Editing a Helical Minibinder Against a DUF47 Family Protein

A helical surface that mixes nonpolar side chains with charged and polar ones poses a chemical problem: a binder must shield the greasy patches from water while leaving the polar groups either solvated or paired. The target here, a DUF47 family protein from unclassified Candidatus Bathyarchaeota, presents such a surface. All structures and binding effects described below are computed, and none has been measured.

Target sequence: MMERFIPILDIIRVRLREILTRTENSMNPWDMVELMMIGEDLVKLASDVQPRLIEVEHRVLSQSIREAGLGIRHRAKEVQGRSLNRDDEEYFKSVHEALGNLCEKIETGEYYEALRGVASSRKRRQKSHLI

The starting design, a 66-residue minibinder: SELEERKKTLTEFLEVYKEALEDGSEGALTYAKFVKEDIELFIRIHFKGNEEAKDFVKEAEEILKQ

Modelled complex:
Amino acid sequence: MMERFIPILDIIRVRLREILTRTENSMNPWDMVELMMIGEDLVKLASDVQPRLIEVEHRVLSQSIREAGLGIRHRAKEVQGRSLNRDDEEYFKSVHEALGNLCEKIETGEYYEALRGVASSRKRRQKSHLI
Amino acid sequence: SELEERKKTLTEFLEVYKEALEDGSEGALTYAKFVKEDIELFIRIHFKGNEEAKDFVKEAEEILKQ
């Protein structure tokens, strides 16, 4: 139900924006310990909300956040064992940009409206099966 | 295994993408665009350079061209 999703989406919005703001305000954006903690916070956010999500479309959102967190954590751990290179920088920048875009879609209401549209269309198809 | 779990997740994402495309409503098409971006990121994170998953990823990328 979309009603149950609204408070969960708001939790995601607030916590995701908080995590992104910490990375944007970091004095050292290439601190691998901090990047691993950011990855852990993303995984925890996804884990905290995922049991409350019923619809597969809603679980795609939480899973995407989880996988980004796992990716950041894994890559940051690898870089601790060696020197940071350009591919590492592009990796972290790419994931950060993708999460920022996701967060913006949630904050503007675009994500909610798209899912509301999916839910509405599904109901219309169920009713129209009689024609 | 981790690879099988990742393949299962990608398959589920792709089914959601295809269903949104088949729906065709304005909201569903917008949602499909969001899911496609998530799938592309997921592939980059977990399957880049994985020879064992090469054919699976190629199939997924063909679906995303729709």

Each variant is made from the current lead and compared with it, beginning with the starting design.

Lysine in place of His46, on the binder's second helix, is predicted to be strongly deleterious. Histidine lies against target Glu67 and hydrogen-bonds to it. Lysine might seem a natural partner for a glutamate, but the variant cannot be placed on the target with confidence, so its contacts are unknown. Losing the ring's fit is only a possible explanation.

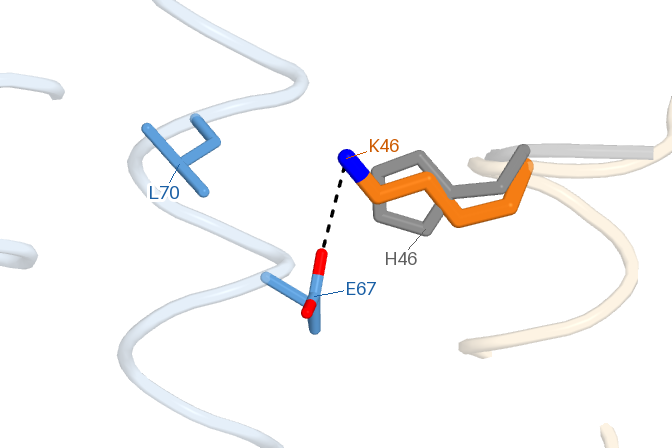
Lysine in place of binder His46 near target Glu67 and Leu70, with the old side chain gray, the new one orange and target residues blue. These views use one predicted model apiece and draw its polar contacts as dashes; only those that persist from model to model count as bonds in the text.

Serine in place of Asp38, on the same helix, is predicted to be neutral. Aspartate both touches target Ser64 and hydrogen-bonds to it, while serine keeps only the bond. A negative charge therefore seems unnecessary here. The current lead retains aspartate.

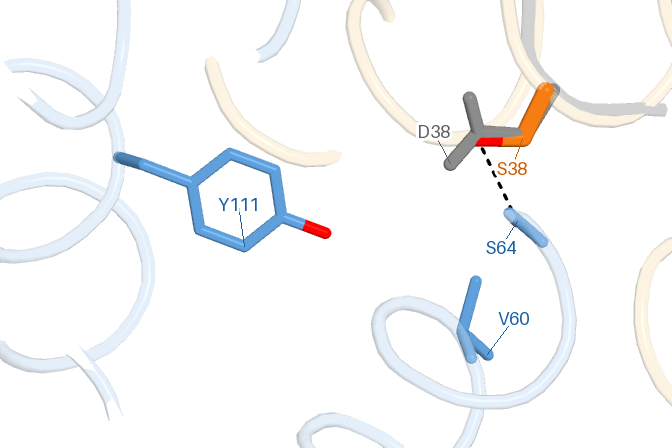
Serine in place of binder Asp38, with target Val60, Ser64 and Tyr111.

With asparagine in place of Ile45, also on the second helix, the variant comes out far behind in the prediction. Isoleucine rests on target Ala68, whereas asparagine lies against target Tyr91 instead. The likely cost is trading a hydrocarbon contact for an amide that is harder to remove from water.

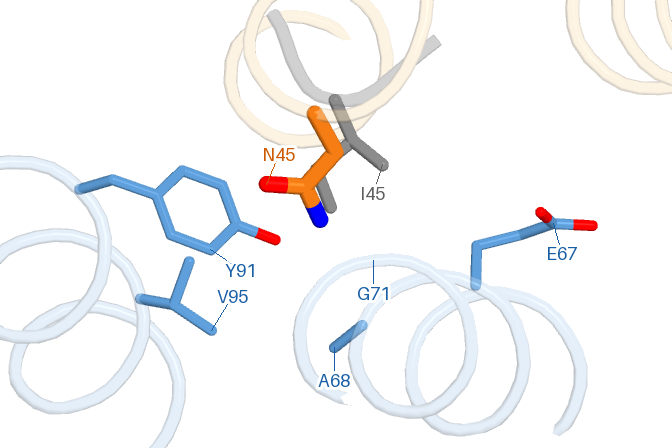
Asparagine in place of binder Ile45, with target Ala68, Tyr91 and Val95.

Asparagine in place of His46 is predicted to be deleterious. Although an amide can form hydrogen bonds, this one only grazes target Glu67, giving up both the bond and the close contact of histidine. A potentially repulsive approach between binder Glu19 and target Glu57 also disappears, apparently without making up the loss.

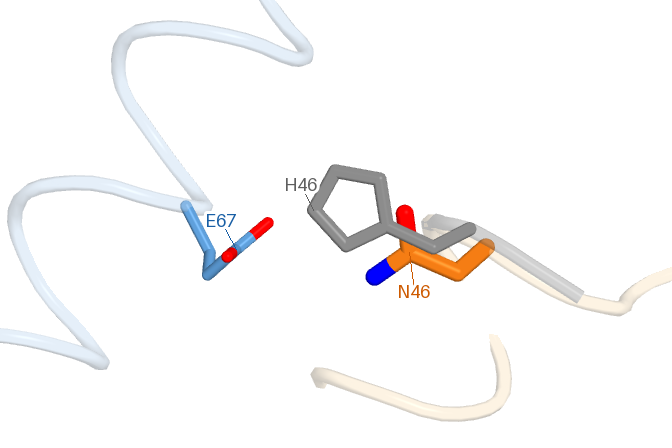
Asparagine in place of binder His46, beside target Glu67.

Isoleucine in place of Phe56, on the binder's third helix, comes out ahead in the prediction. Neither side chain makes lasting contact with the target, so the contacts do not explain the result. An effect on how the binder's own helices fit together is one possibility. This variant becomes the current lead.

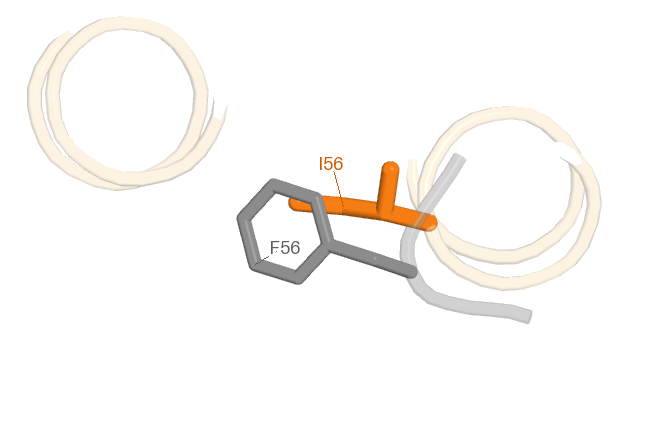
Isoleucine in place of binder Phe56, with no target residue near enough to draw.

Phenylalanine in place of Tyr31, on the second helix, leaves the prediction essentially unchanged. Both rings sit against target Glu57, Tyr111, Leu115 and Val118. Removing the hydroxyl removes a hydrogen bond to the Glu57 backbone, while binder Thr9 gains contact with target Gln63. The ring's packing appears to matter more than the bond. Tyrosine stays.

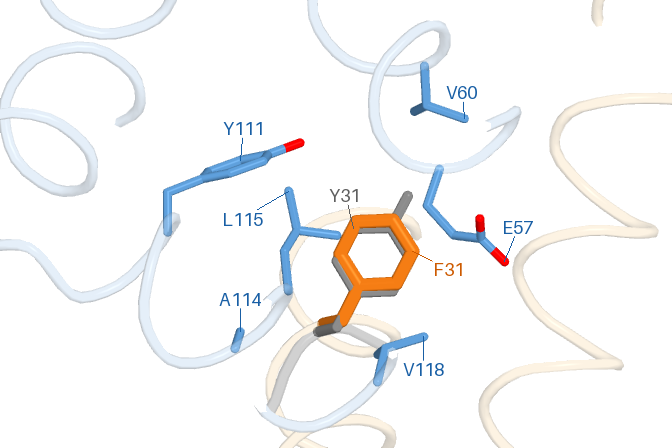
Phenylalanine in place of binder Tyr31, with target Glu57, Tyr111, Leu115 and Val118.

On the first helix, phenylalanine in place of Glu12 is predicted to be beneficial. Glutamate has no consistent partner on the target, but the ring covers target Val56 and Val60, and binder Thr9 gains contacts with target Gln63 and Glu67. Shielding the two valines from water is the likely advantage. Phe12 joins Ile56 in the current lead.

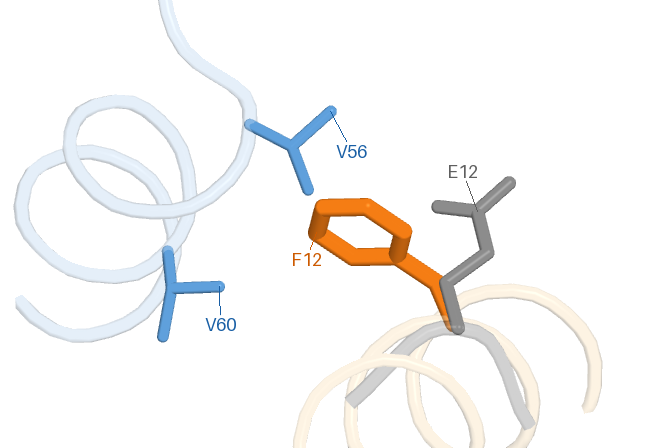
Phenylalanine in place of binder Glu12, with target Val56 and Val60.

Histidine in place of Ala20, further along that helix, comes out ahead in the prediction. The short alanine does not reliably reach the target. Histidine hydrogen-bonds to target Glu57 and lies against both it and Val118, suggesting that a polar ring suits this boundary between charged and greasy surface.

Elsewhere, binder Phe12 and His46 gain packing against target Arg59 and Glu67, respectively, while binder Thr9 loses target Glu67 and binder Tyr31 loses target Val118. His20 is carried forward.

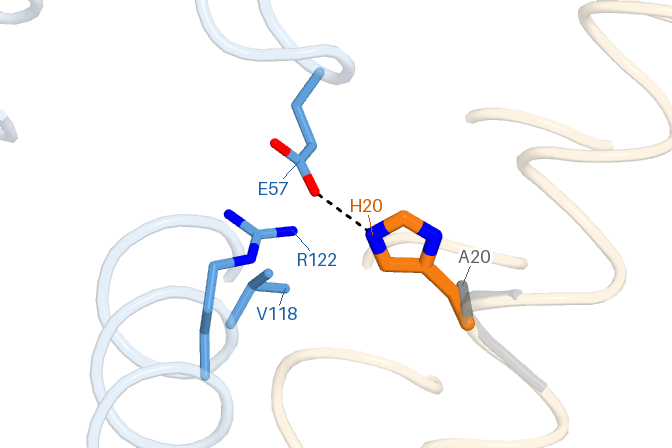
Histidine in place of binder Ala20, with target Glu57, Val118 and Arg122.

Phenylalanine in place of Tyr31, now in a binder carrying Phe12 and His20, is predicted to be neutral. The bond to the target Glu57 backbone again disappears, while contacts with target Glu57, Tyr111 and Leu115 persist. The hydroxyl looks dispensable in this setting too, and the current lead is unchanged.

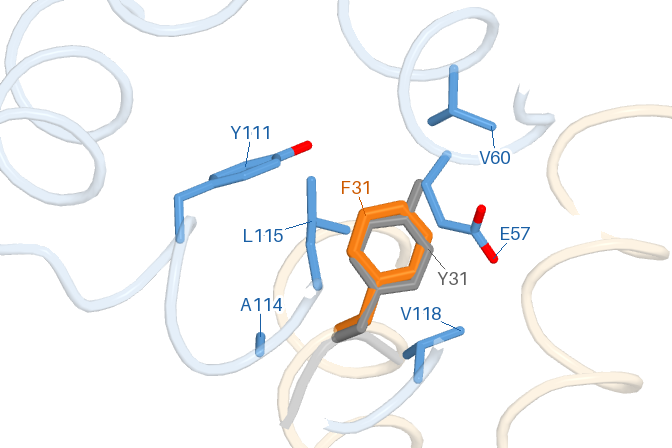
Phenylalanine in place of binder Tyr31, with target Glu57, Val60, Tyr111 and Leu115.

Serine in place of Ala28, on the second helix, makes no appreciable difference to the prediction. Either residue only brushes target Val118, and the added hydroxyl finds no bonding partner on the target. Binder Tyr31 regains its contact with that valine without evident benefit, so alanine stays.

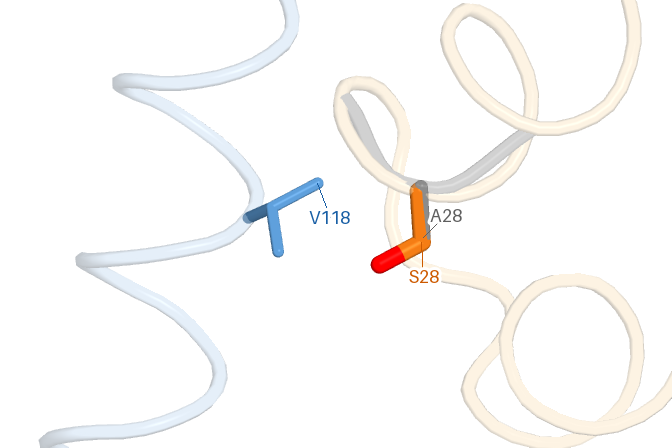
Serine in place of binder Ala28, beside target Val118.

The variant with lysine in place of Gly27, one position earlier, comes out behind in the prediction. Glycine lightly touches target Ala114, Gly117 and Val118. Lysine presses against the first two, and binder Phe12 loses contact with target Arg59. A long, charged side chain may crowd a spot where the helices approach closely, so closer contact need not be favorable.

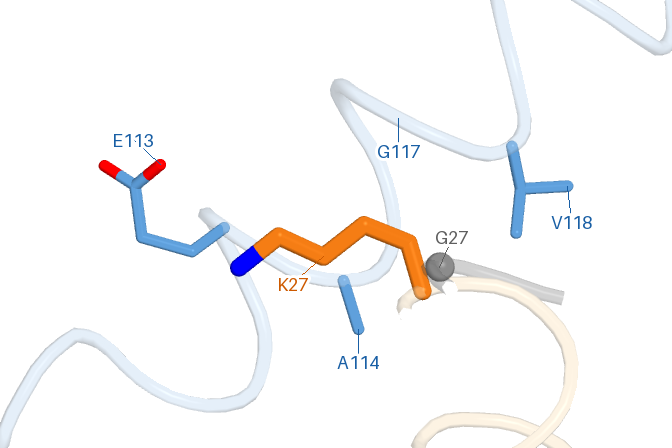
Lysine in place of binder Gly27, with target Glu113, Ala114, Gly117 and Val118.

Tryptophan in place of Tyr31 is predicted to be deleterious. It still meets target Glu57, Tyr111 and Leu115 but lacks the backbone hydrogen bond, while binder Thr9 picks up target Glu67. Phenylalanine loses the same bond without penalty, so that loss is an unlikely explanation. The bulkier double ring may fit less comfortably, though the contacts do not show this.

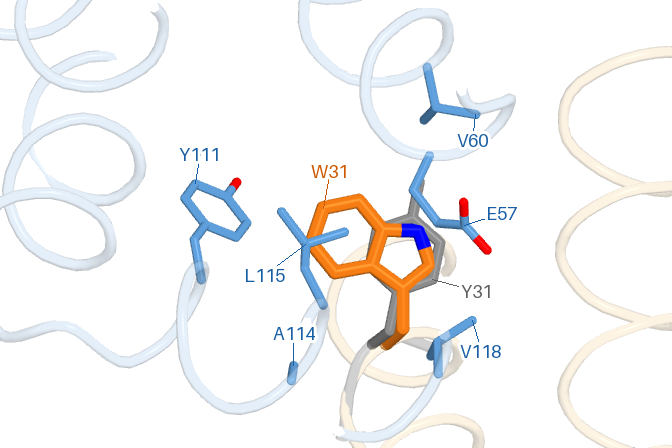
Tryptophan in place of binder Tyr31, with target Glu57, Tyr111, Ala114 and Leu115.

Arginine in place of Phe13, on the first helix, puts the variant far behind in the prediction. Phenylalanine covers target Val60 and Gln63, whereas arginine merely skims target Gln63, Ser64 and Glu67. Binder Thr9 also loses target Gln63, and binder Phe12 loses target Arg59 and Val60, although binder Ile45 gains target Tyr91. The Phe13 ring probably both buries the valine and helps seat this stretch of helix.

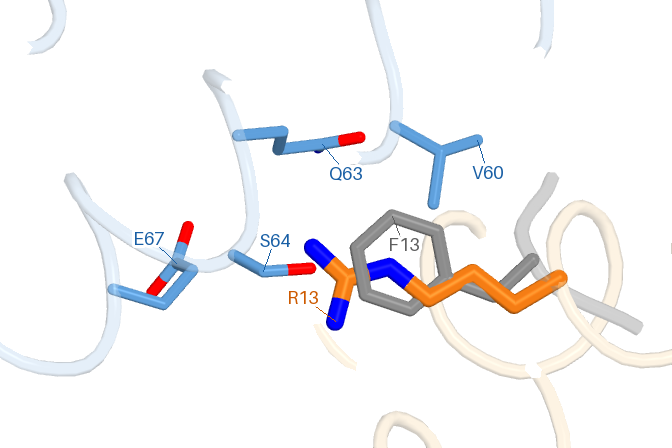
Arginine in place of binder Phe13, with target Val60, Gln63, Ser64 and Glu67.

On the second helix, lysine in place of Phe42 is predicted to be deleterious. The ring lies against target Glu67, while lysine makes only glancing contact with that residue and target Ser64, forming no salt bridge. Binder Ile45 shifts from target Ala68 to Tyr91, and binder Thr9 gains target Glu67. A nearby opposite charge seems a poor substitute for a broad packing surface.

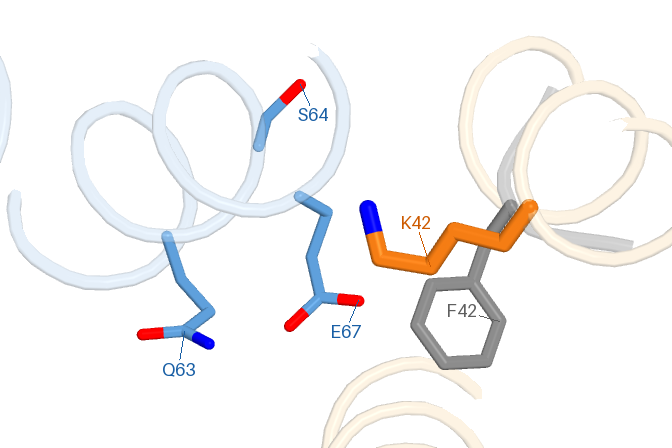
Lysine in place of binder Phe42, with target Gln63, Ser64 and Glu67.

Methionine in place of Tyr31 comes out level in the prediction. It drops the backbone hydrogen bond, keeps contact with target Glu57, Tyr111 and Leu115, and adds target Ala114. Binder Val35 also meets target Val60. A flexible nonpolar chain can apparently stand in for the ring, but the current lead keeps tyrosine.

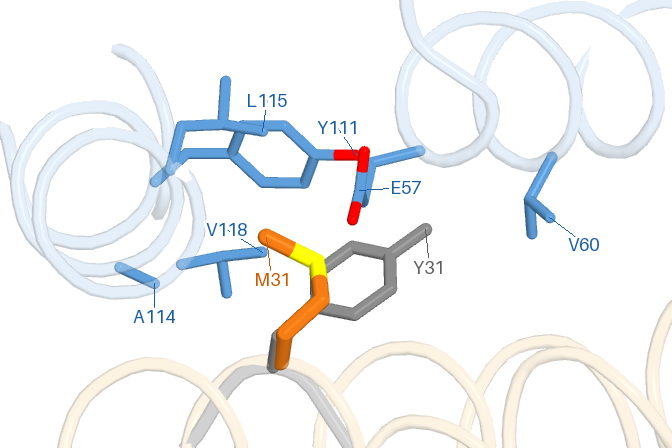
Methionine in place of binder Tyr31, with target Glu57, Tyr111, Ala114 and Leu115.

Tryptophan in place of Phe12 is predicted to be neutral. It keeps the contacts with target Val56, Arg59 and Val60 and extends to Gln63, while binder Asp23 gains packing against target Arg125. However, binder Thr9 loses target Gln63, and binder Tyr31 loses its bond to the target backbone. These changes may cancel, and phenylalanine is retained.

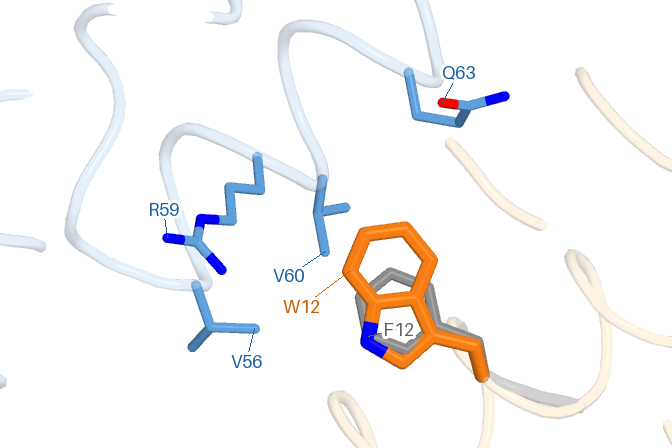
Tryptophan in place of binder Phe12, with target Val56, Arg59, Val60 and Gln63.

With isoleucine in place of Phe34, on the second helix, the variant comes out behind in the prediction. Phenylalanine spans target Lys105, Glu110, Tyr111 and Ala114, but isoleucine reaches only Lys105 and Tyr111. Binder Thr9, Phe12 and His46 also lose packing against target Gln63, Arg59 and Glu67, respectively. Since both side chains are hydrophobic, the ring's reach and flat shape probably make the difference.

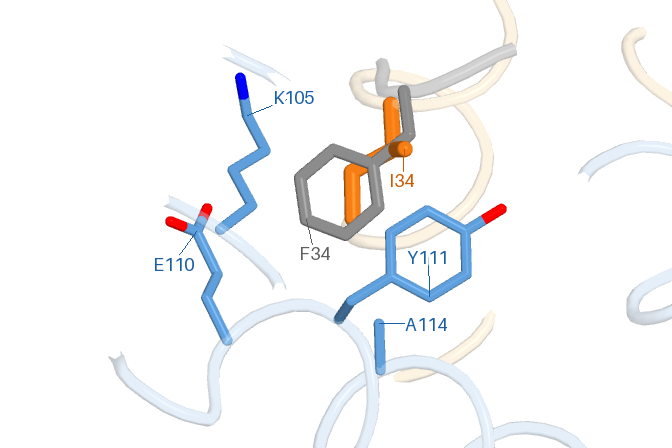
Isoleucine in place of binder Phe34, with target Lys105, Glu110, Tyr111 and Ala114.

The best design of the series carries phenylalanine in place of Glu12, histidine in place of Ala20 and isoleucine in place of Phe56. It comes out far ahead of the starting design in the prediction, and its interface is modelled with confidence.

Its sequence: SELEERKKTLTFFLEVYKEHLEDGSEGALTYAKFVKEDIELFIRIHFKGNEEAKDIVKEAEEILKQ

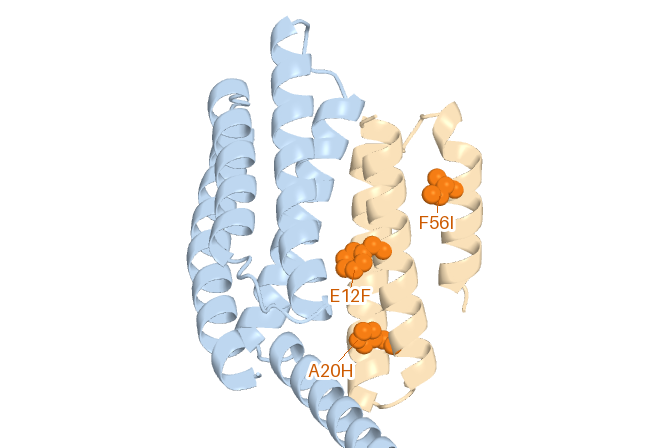
The whole final complex, with the target pale blue, the binder pale orange and side chains that differ from the start shown as orange spheres.

Against this target, the predictions favor a first helix that covers the patch around target Val56 and Val60 with aromatic rings: phenylalanine at binder position 13, and phenylalanine or tryptophan at 12. On the binder's second helix they favor phenylalanine at 34 and 42, nonpolar isoleucine at 45, and tyrosine, phenylalanine or methionine at 31. Histidines at binder positions 20 and 46 suit target Glu57 and Glu67, each combining packing with a hydrogen bond. Binder position 38 accepts aspartate or serine as a partner for target Ser64, and isoleucine is preferred to phenylalanine at binder position 56, away from the interface.

The predictions argue against exchanging well-packed binder side chains for arginine at 13, asparagine at 45 or 46, or lysine at 42 or 46, even with a target glutamate nearby. They also favor matching size to the site, which means avoiding lysine for the glycine at 27, tryptophan at 31 and the shorter isoleucine at 34.